# Antibody edits at the acidic rim and phenylalanine loop of a 2Fe-2S ferredoxin-type domain

A phenylalanine stands out at this site, offering its ring from a loop on an otherwise largely polar and acidic surface. The target is a bacterial 2Fe-2S ferredoxin-type domain-containing protein, and the binder is an antibody Fv. All structures and binding outcomes here come from computation, and none has been measured.

Target sequence: MSDLEFQKRTVKIKLYAEEHSFDVEPDETILQAAMNEGLDPPFSCQIGICTTCRAMLKSGKVEMEERDGLTDDEIEEGYVLTCQSHPLTDDVYVDYDV

Starting design: VH: QVQLVQSGAEVKKPGASVKVSCKAFGYTFTRNLMHWVRQAPGQGLEWVGWIAPRSGRTKYAQKFQGRVTMTRDTSISTAYMELSRLRSDDTAVYYCARLVLLPGSLALDVWGQGTMVTVSS VL: DIQMTQSPSSVSASVGDRVTIACRASQDIGIFLNWYQQRPGKAPQLLIYAASRLESGVPSRFSGSGSGTDFTLTINSLQPEDFATYYCQQSYTNTLTFGGGTKLEIK

Predicted complex (target, then binder):
């Protein structure tokens, strides 16, 4: 697989009524980086087939490695699987409290 | 090979402090939480807290809040746990353990060898 | 706090026996349950994660089952090296809690 050209980017999340900002390394997903910050986001499969790690993308853009766990309606509404998501822009904000 | 190597055994008097080190080998130190777990002689495992080496964030079990301080030095891949105002019931083996994110779980996949801390008058 | 209750606290068994150890969580933790084996004088070692998945190098005589609040570790055809203490541990949150342990002794 070629390098996906992800860059280190700062992401903001809302989790359990609090906002957090942290860096996501090029080889990390948003979920992985949140866990490595000591946050406790929800997850289960981590391979893109369930929706436990989903959050609403409020701003910015991400690329998901797999998204089979989301329905077409969920994707259109703005849901992403954070266990599969890499930030593509510097203004990514995801909301777990939805 | 992933390995956690801890500092040697300590003997302390009540009221003193102890600082145990845990050096990580074979992985990127900032990519996992480091947990501390203790075990009094003949007893079960008791969670003390964790540190996130990337951010320096910590969380401590309520029982230890105010007496424990966890720090790290990322330049030497080493985590530290300092416990102050020691009492005889702090006598235990103290372990560091790495938390990994696995499909369907968080687990402590690699443990240090343990550091015996003995608190006696 | 999520409390983990293990039973029994100890069990005596012979080589070749089948042993079952139970663990109960105070709330639904899905499959976020790990098992550790601790041999005398050694650090604990990860045995099973996600309730039923064997860690690398763990013999197939070990199995785990359960979800929600009730979990079981089973050892089929007990071997001499299996005499150890076994701990369950919830991983539903990163503020970990352990069961009280089950000491498995040779009869």
């Amino acid at each position: 697989m070629s390098d996906l050209e992800f860059q280190k980017r700062t992401v903001k999340i809302k989790l359990y009524a609090e906002e957090h900002s942290f860096d996501v390394e090029p080889d990390e997903t948003i979920l992985q980086a949140a866990m490595n910050e000591g946050l406790d986001p929800p997850f289960s499969c981590q391979i893109g087939i369930c929706t436990t790690c989903r959050a609403m993308l409020k701003s910015g853009k991400v690329e998901m490695e797999e998204r089979d766990g989301l329905t077409d309606d969920e994707i259109e509404e703005g849901y992403v699987l954070t266990c599969q998501s890499h930030p593509l822009t510097d203004d990514v904000y995801v909301d777990y409290d939805v | 090979q992933v390995q956690l190597v801890q500092s040697g055994a300590e003997v302390k008097k009540p009221g003193a402090s102890v600082k145990v080190s845990c050096k990580a080998f074979g992985y990127t130190f900032t990519r996992n939480l480091m947990h501390w777990v203790r075990q009094a002689p003949g007893q079960g495992l008791e969670w003390v807290g964790w540190i996130a080496p990337r951010s320096g964030r910590t969380k401590y079990a309520q029982k230890f809040q105010g007496r424990v301080t966890m720090t790290r030095d990322t330049s030497i891949s080493t985590a530290y746990m300092e416990l102050s105002r020691l009492r005889s019931d702090d006598t235990a083996v103290y372990y560091c353990a790495r938390l990994v994110l696995l499909p369907g779980s968080l687990a402590l996949d690699v443990w240090g060898q343990g550091t015996m801390v003995t608190v006696s008058s | 706090d999520i409390q983990m209750t293990q039973s029994p606290s100890s069990v005596s068994a012979s080589v070749g026996d089948r042993v079952t150890i139970a663990c109960r969580a105070s709330q639904d933790i899905g499959i976020f349950l790990n098992w550790y084996q601790q041999r005398p004088g050694k650090a604990p070692q990860l045995l099973i994660y996600a309730a039923s998945r064997l860690e690398s190098g763990v013999p197939s005589r070990f199995s785990g089952s359960g979800s929600g609040t009730d979990f079981t570790l089973t050892i089929n055809s007990l071997q001499p090296e299996d005499f150890a203490t076994y701990y369950c541990q919830q991983s539903y949150t990163n503020t970990l809690t352990f069961g009280g342990g089950t000491k498995l002794e040779i009869k």

Binder residues carry H: for the heavy chain or L: for the light chain, while residues without a prefix belong to the target. Numbering is sequential along each chain and follows no antibody scheme.

In the starting model, CDR-H1 and CDR-H2 face the acidic residues E25, D27 and E28 and the end of a helix at N36, E37 and G38. CDR-H3 covers M35, F43 and the loop through Q46, while the light chain reaches G38, D40 and F43. Each variant is built on and compared with the reference, meaning the best design so far.

## H:R54Q

H:R54 in CDR-H2 forms a salt bridge with E28, and this edit replaces it with neutral glutamine. The change is predicted to impair binding severely, so the starting design remains the reference. The variant has no reliable bound model, but the likely cause is the loss of positive charge beside an acidic patch.

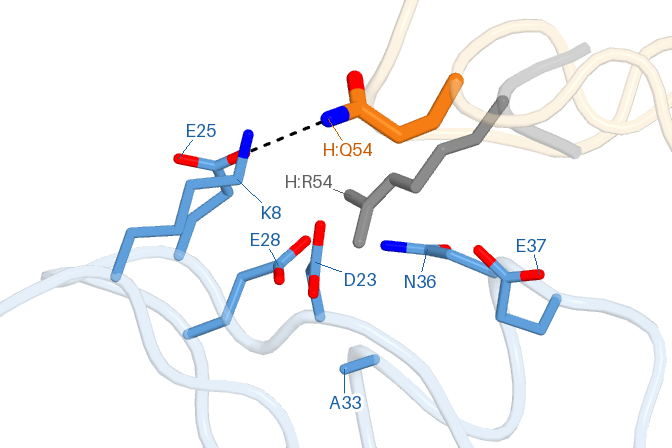
H:R54Q near D23, E25, E28 and E37, with the old side chain in gray, the new one in orange and target residues in blue. The close-ups each come from a single predicted structure, whose polar contacts are dashed; the discussion ignores those that don't recur across predictions.

## L:N94Q

In CDR-L3, L:N94 hydrogen-bonds to the G38 backbone and rests against D40. Lengthening it to glutamine is predicted to improve binding, and this variant becomes the reference. L:Q94 keeps those contacts and also bonds to the L39 backbone, probably because the extra methylene extends the amide's reach. Elsewhere, H:R54 comes to lie against E37, while H:A52 loses its close contact there.

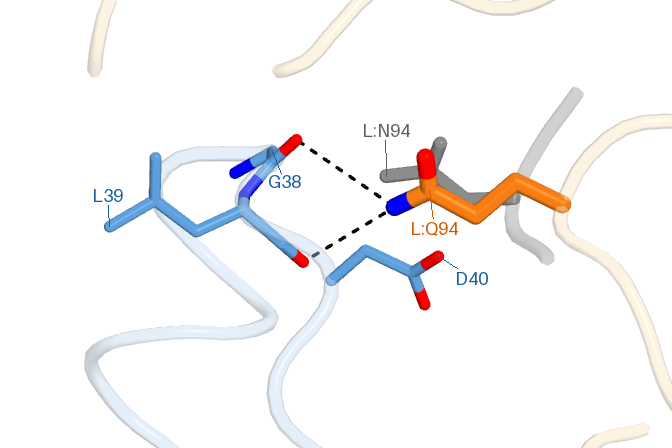
L:N94Q beside G38, L39 and D40.

## H:R54K

H:R54 now bonds to the D23 backbone and touches E37 as well as pairing with E28. With lysine in its place, binding is predicted to stay about the same, and the reference keeps arginine. H:K54 preserves the D23 and E37 contacts but moves its salt bridge from E28 to E37. Set beside the glutamine result, this suggests that the charge matters more than which carboxylate receives it.

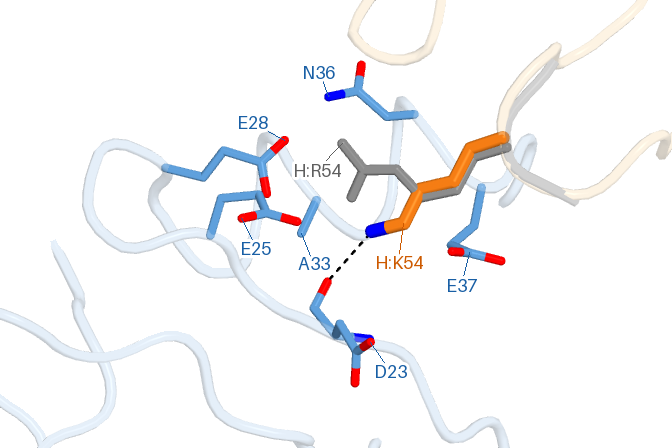
H:R54K among D23, E25, E28 and E37.

## H:R54G and H:L106F

This variant removes the H:R54 side chain that reaches D23, E28 and E37, and enlarges H:L106, a CDR-H3 residue lying against M35 and F43. Together the edits are predicted to impair binding greatly, and neither is kept. No dependable complex emerges. Losing the charge could be enough, as glutamine suggests, but crowding by the new ring cannot be separated from that loss.

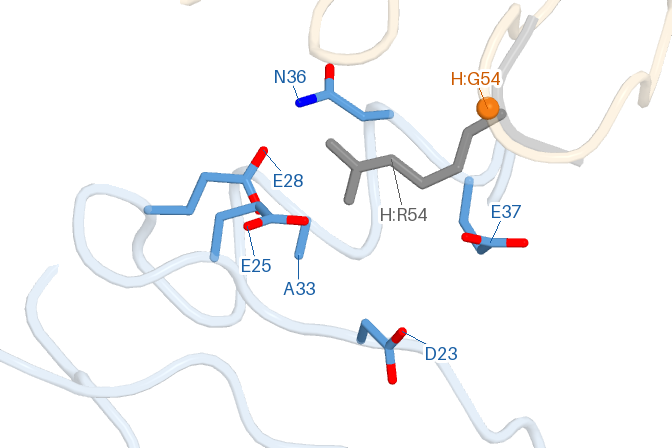
H:R54G with D23, E28, N36 and E37.

## H:R54K and H:G104S

Lysine again replaces the arginine facing D23, E28 and E37, while serine replaces H:G104, which only grazes S44, C45 and Q46 from CDR-H3. Predicted binding hardly moves, and the reference stands. H:K54 again pairs with E37, and H:S104 makes a backbone-to-backbone hydrogen bond with S44. Since lysine alone is also neutral, serine appears to add little.

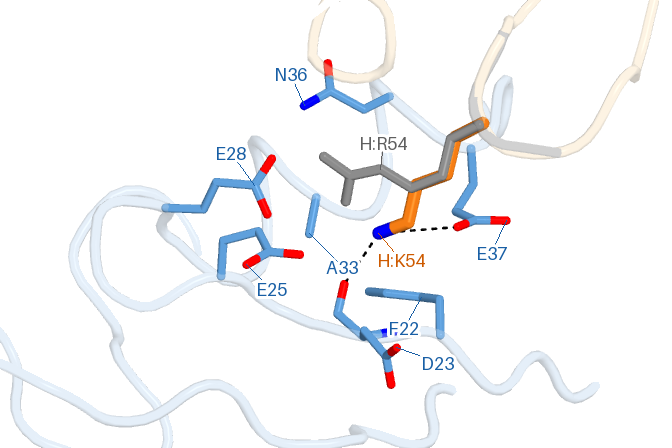
H:R54K near F22, D23, E28 and E37.

## H:R57K

H:R57 in CDR-H2 hydrogen-bonds to the E37 backbone and lies against G38. Substituting lysine is predicted to impair binding, so arginine stays. H:K57 still touches G38 but loses the hydrogen bond. Charge alone seems insufficient here, perhaps because reaching the backbone carbonyl takes arginine's length and broad guanidinium group.

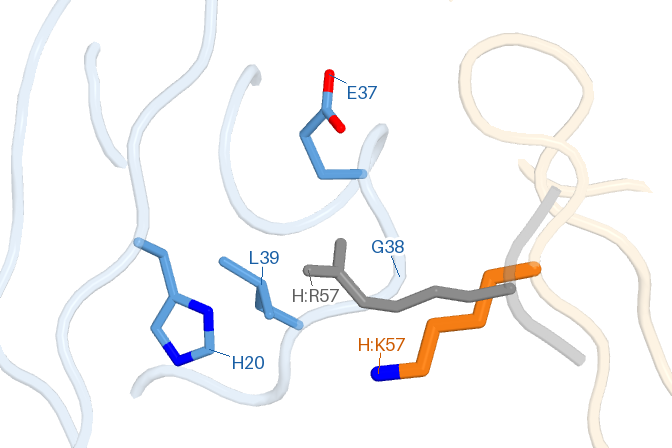
H:R57K beside target residues H20, E37, G38 and L39.

## H:A52G

This edit removes the methyl group of H:A52, a CDR-H2 residue in only faint contact with N36, E37 and G38. It is predicted to impair binding sharply and is dropped. The variant cannot be placed on the target with confidence, and such slight contacts do not explain the loss. Glycine may loosen the loop that presents H:R54 and H:R57.

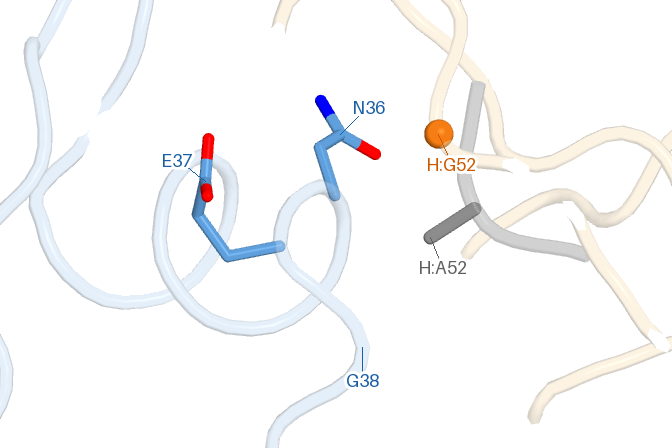
H:A52G opposite N36, E37 and G38.

## H:S55I

H:S55, also in CDR-H2, sits against E37 and hydrogen-bonds to its backbone. Isoleucine here is predicted to impair binding severely, leaving the reference unchanged. There is no trustworthy bound structure to inspect. A branched hydrocarbon cannot replace a hydroxyl's hydrogen bonding, and it plausibly fits poorly so close to a glutamate.

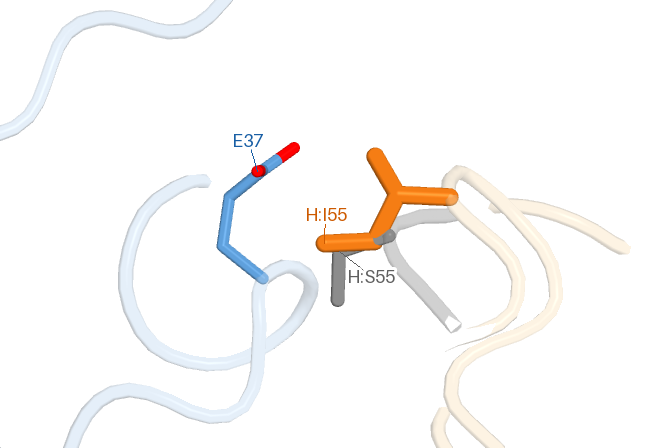
H:S55I next to E37.

## H:G104A

Alanine adds a methyl group to H:G104, which skims S44, C45 and Q46. The edit is predicted to leave binding essentially unchanged and is not carried forward. The H:A104 backbone bonds to those of S44 and C45. The position apparently tolerates a side chain, though these backbone bonds bring no evident gain.

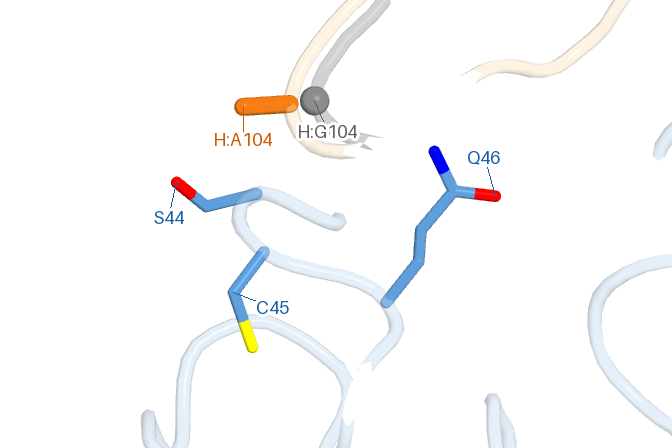
H:G104A alongside S44, C45 and Q46.

## H:L33Y

H:L33 in CDR-H1 rests on N36 in the reference. Exchanging it for tyrosine is predicted to impair binding heavily, and leucine is retained. Modelling finds no convincing bound arrangement. One reasonable inference is that the space against the helix end is too tight for a long, rigid phenol side chain.

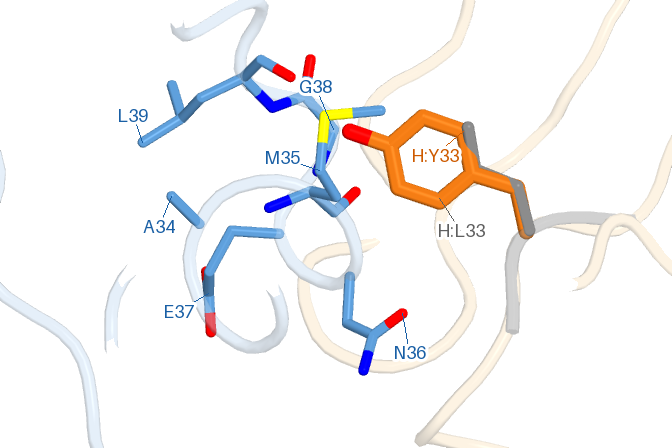
H:L33Y, laid onto the earlier design's pose, with M35, N36, E37 and G38.

## H:W50Y

H:W50 in CDR-H2 lies over G38, and this variant gives it the smaller tyrosine ring. The prediction is for similar binding, so tryptophan stays. H:Y50 hydrogen-bonds to the G38 backbone, L:Q94 gains contact with M35, and H:R31 loses a salt bridge with E28. These gains and losses may roughly cancel.

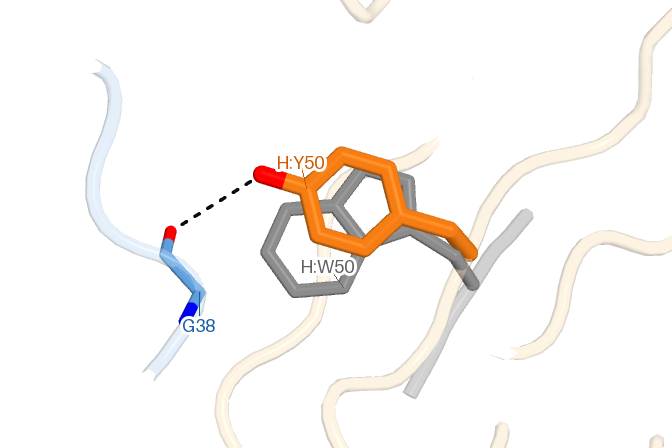
H:W50Y beside G38.

## H:S55N

Asparagine replaces H:S55, the serine that touches E37 and bonds to its backbone. Binding is predicted to hold steady, and the edit is not adopted. H:N55 keeps the backbone bond and also bonds to the E37 side chain, while the H:R31 bridge to E28 and the packing of H:R54 against E37 disappear. Taken with isoleucine, this points to a need for a compact hydrogen-bonding residue.

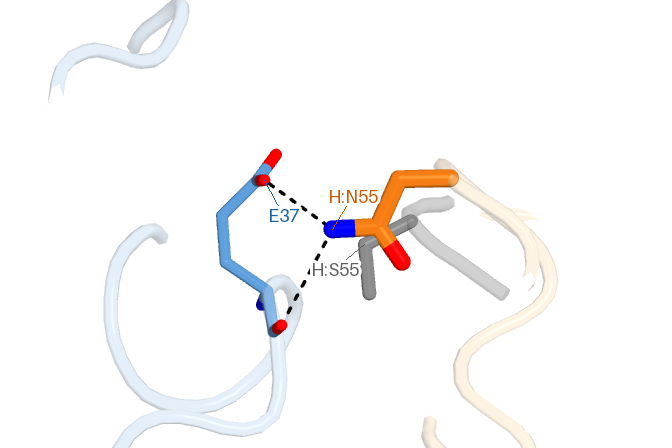
H:S55N next to E37.

## H:G104T

Threonine puts a branched side chain at H:G104, where glycine has only glancing contact with S44, C45 and Q46. No appreciable change in binding is predicted, and the reference is retained. H:T104 touches C45 and bonds to it backbone to backbone, while H:R31 again loses its bridge to E28. The local gain may be too small to register, or may be offset by that loss.

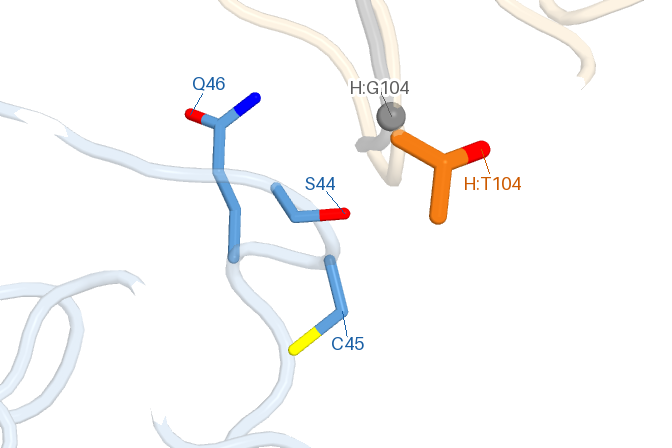
H:G104T alongside S44, C45 and Q46.

## H:L101F and H:L106V

Both edits fall in CDR-H3, where H:L101 contacts Q32, M35, F43 and Q46, and H:L106 contacts M35 and F43. The pair is predicted to improve binding and enters the reference. H:F101 lies along the helix at Q32, M35 and N36, H:V106 keeps only F43, and the H:S105 backbone gains a hydrogen bond to Q46. A larger ring with a smaller neighbor may share this surface more comfortably, but neither edit can be credited alone.

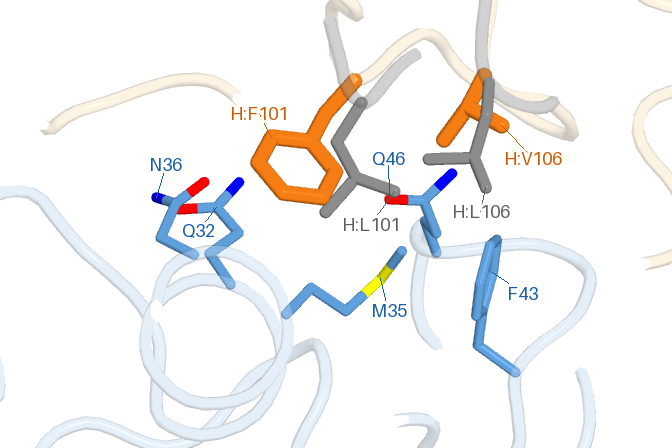
H:L101F and H:L106V with Q32, M35, N36, F43 and Q46.

## H:G104Y

In the updated reference, H:G104 makes a backbone-to-backbone hydrogen bond with C45. Tyrosine at this position is predicted to improve binding, and the variant becomes the reference. H:Y104 keeps that bond and settles against C45 and I47. Its ring probably covers nonpolar surface beyond the reach of serine, alanine or threonine, although those were tried before the neighboring CDR-H3 edits.

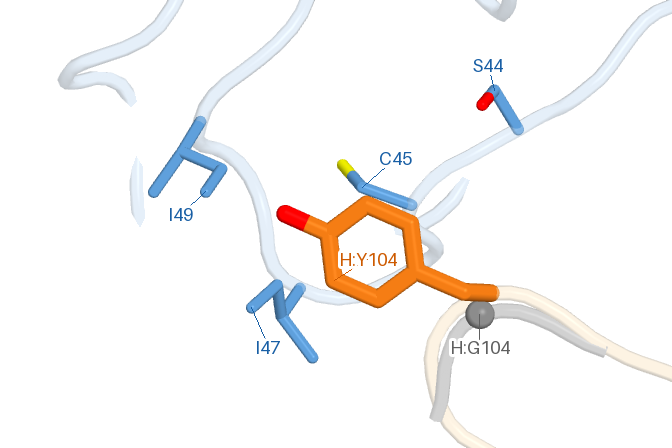
H:G104Y with S44, C45, I47 and I49.

## L:F32I

L:F32 in CDR-L1 leans on F43 and S44. Replacing it with isoleucine is predicted to make little difference to binding, and phenylalanine stays. L:I32 has no persistent target contact, while H:R31 trades its salt bridge with E28 for one with E25. The ring's contacts therefore seem dispensable in this background.

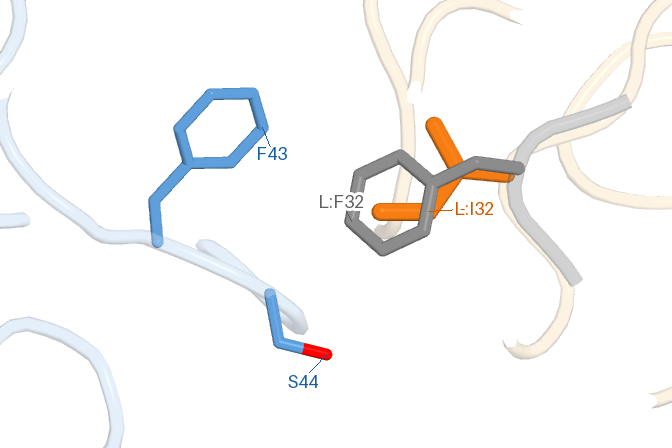
L:F32I near F43 and S44.

## H:S105N

H:S105 in CDR-H3 hydrogen-bonds to Q46 through its own backbone. With asparagine here, predicted binding is about level, so the reference keeps serine. H:N105 makes the same bond, which fits an interaction that depends more on the loop's path than on this side chain.

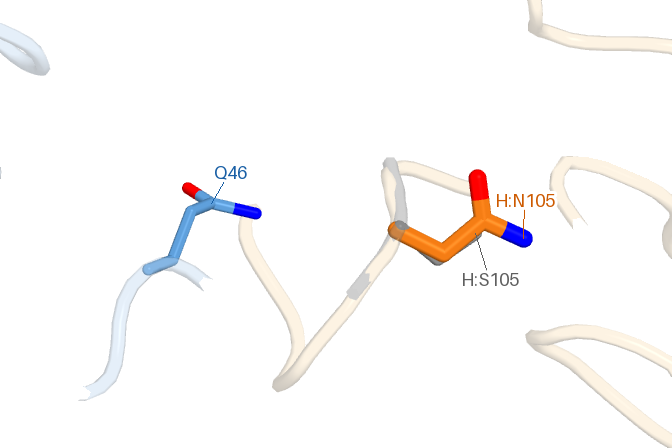
H:S105N beside Q46.

## L:N94Q, H:L101F, H:G104Y and H:L106V together

The best design overall carries these four edits. Together they are predicted to improve binding greatly over the start, although the modelled interface is only moderately confident.

Final design: VH: QVQLVQSGAEVKKPGASVKVSCKAFGYTFTRNLMHWVRQAPGQGLEWVGWIAPRSGRTKYAQKFQGRVTMTRDTSISTAYMELSRLRSDDTAVYYCARLVFLPYSVALDVWGQGTMVTVSS VL: DIQMTQSPSSVSASVGDRVTIACRASQDIGIFLNWYQQRPGKAPQLLIYAASRLESGVPSRFSGSGSGTDFTLTINSLQPEDFATYYCQQSYTQTLTFGGGTKLEIK

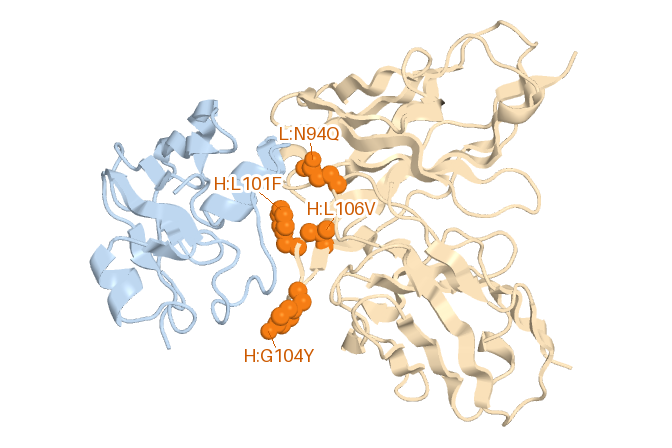
The whole final complex, with the target in pale blue, the binder in pale orange and the side chains that differ from the start as orange spheres.

## What this target wants from a binder

At the acidic rim, the predictions favor positive charge. H:R31 pairs with D27 and E28, though it is never edited. H:R54 can be arginine or lysine, whereas H:R57, which bonds to the E37 backbone, does better as arginine.

Around the helix end, they favor a close fit and hydrogen bonds to the target backbone. That means leucine at H:33, alanine at H:52, serine or asparagine at H:55, tryptophan or tyrosine at H:50, and glutamine at L:94 to reach L39.

Across M35, F43 and I47, they favor hydrophobic coverage from CDR-H3: H:F101 paired with H:V106, and tyrosine at H:104, with the loop's backbone bonded to C45 and Q46. L:F32 and H:S105 each tolerate the one substitute tried.

The predictions argue against neutralizing H:R54, shortening H:R57 to lysine, or placing glycine at H:52, a branched hydrophobic residue at H:55 or a bulky ring at H:33. Added hydrogen bonds often leave predicted binding unchanged, so each new contact is best weighed against what shifts elsewhere in the interface.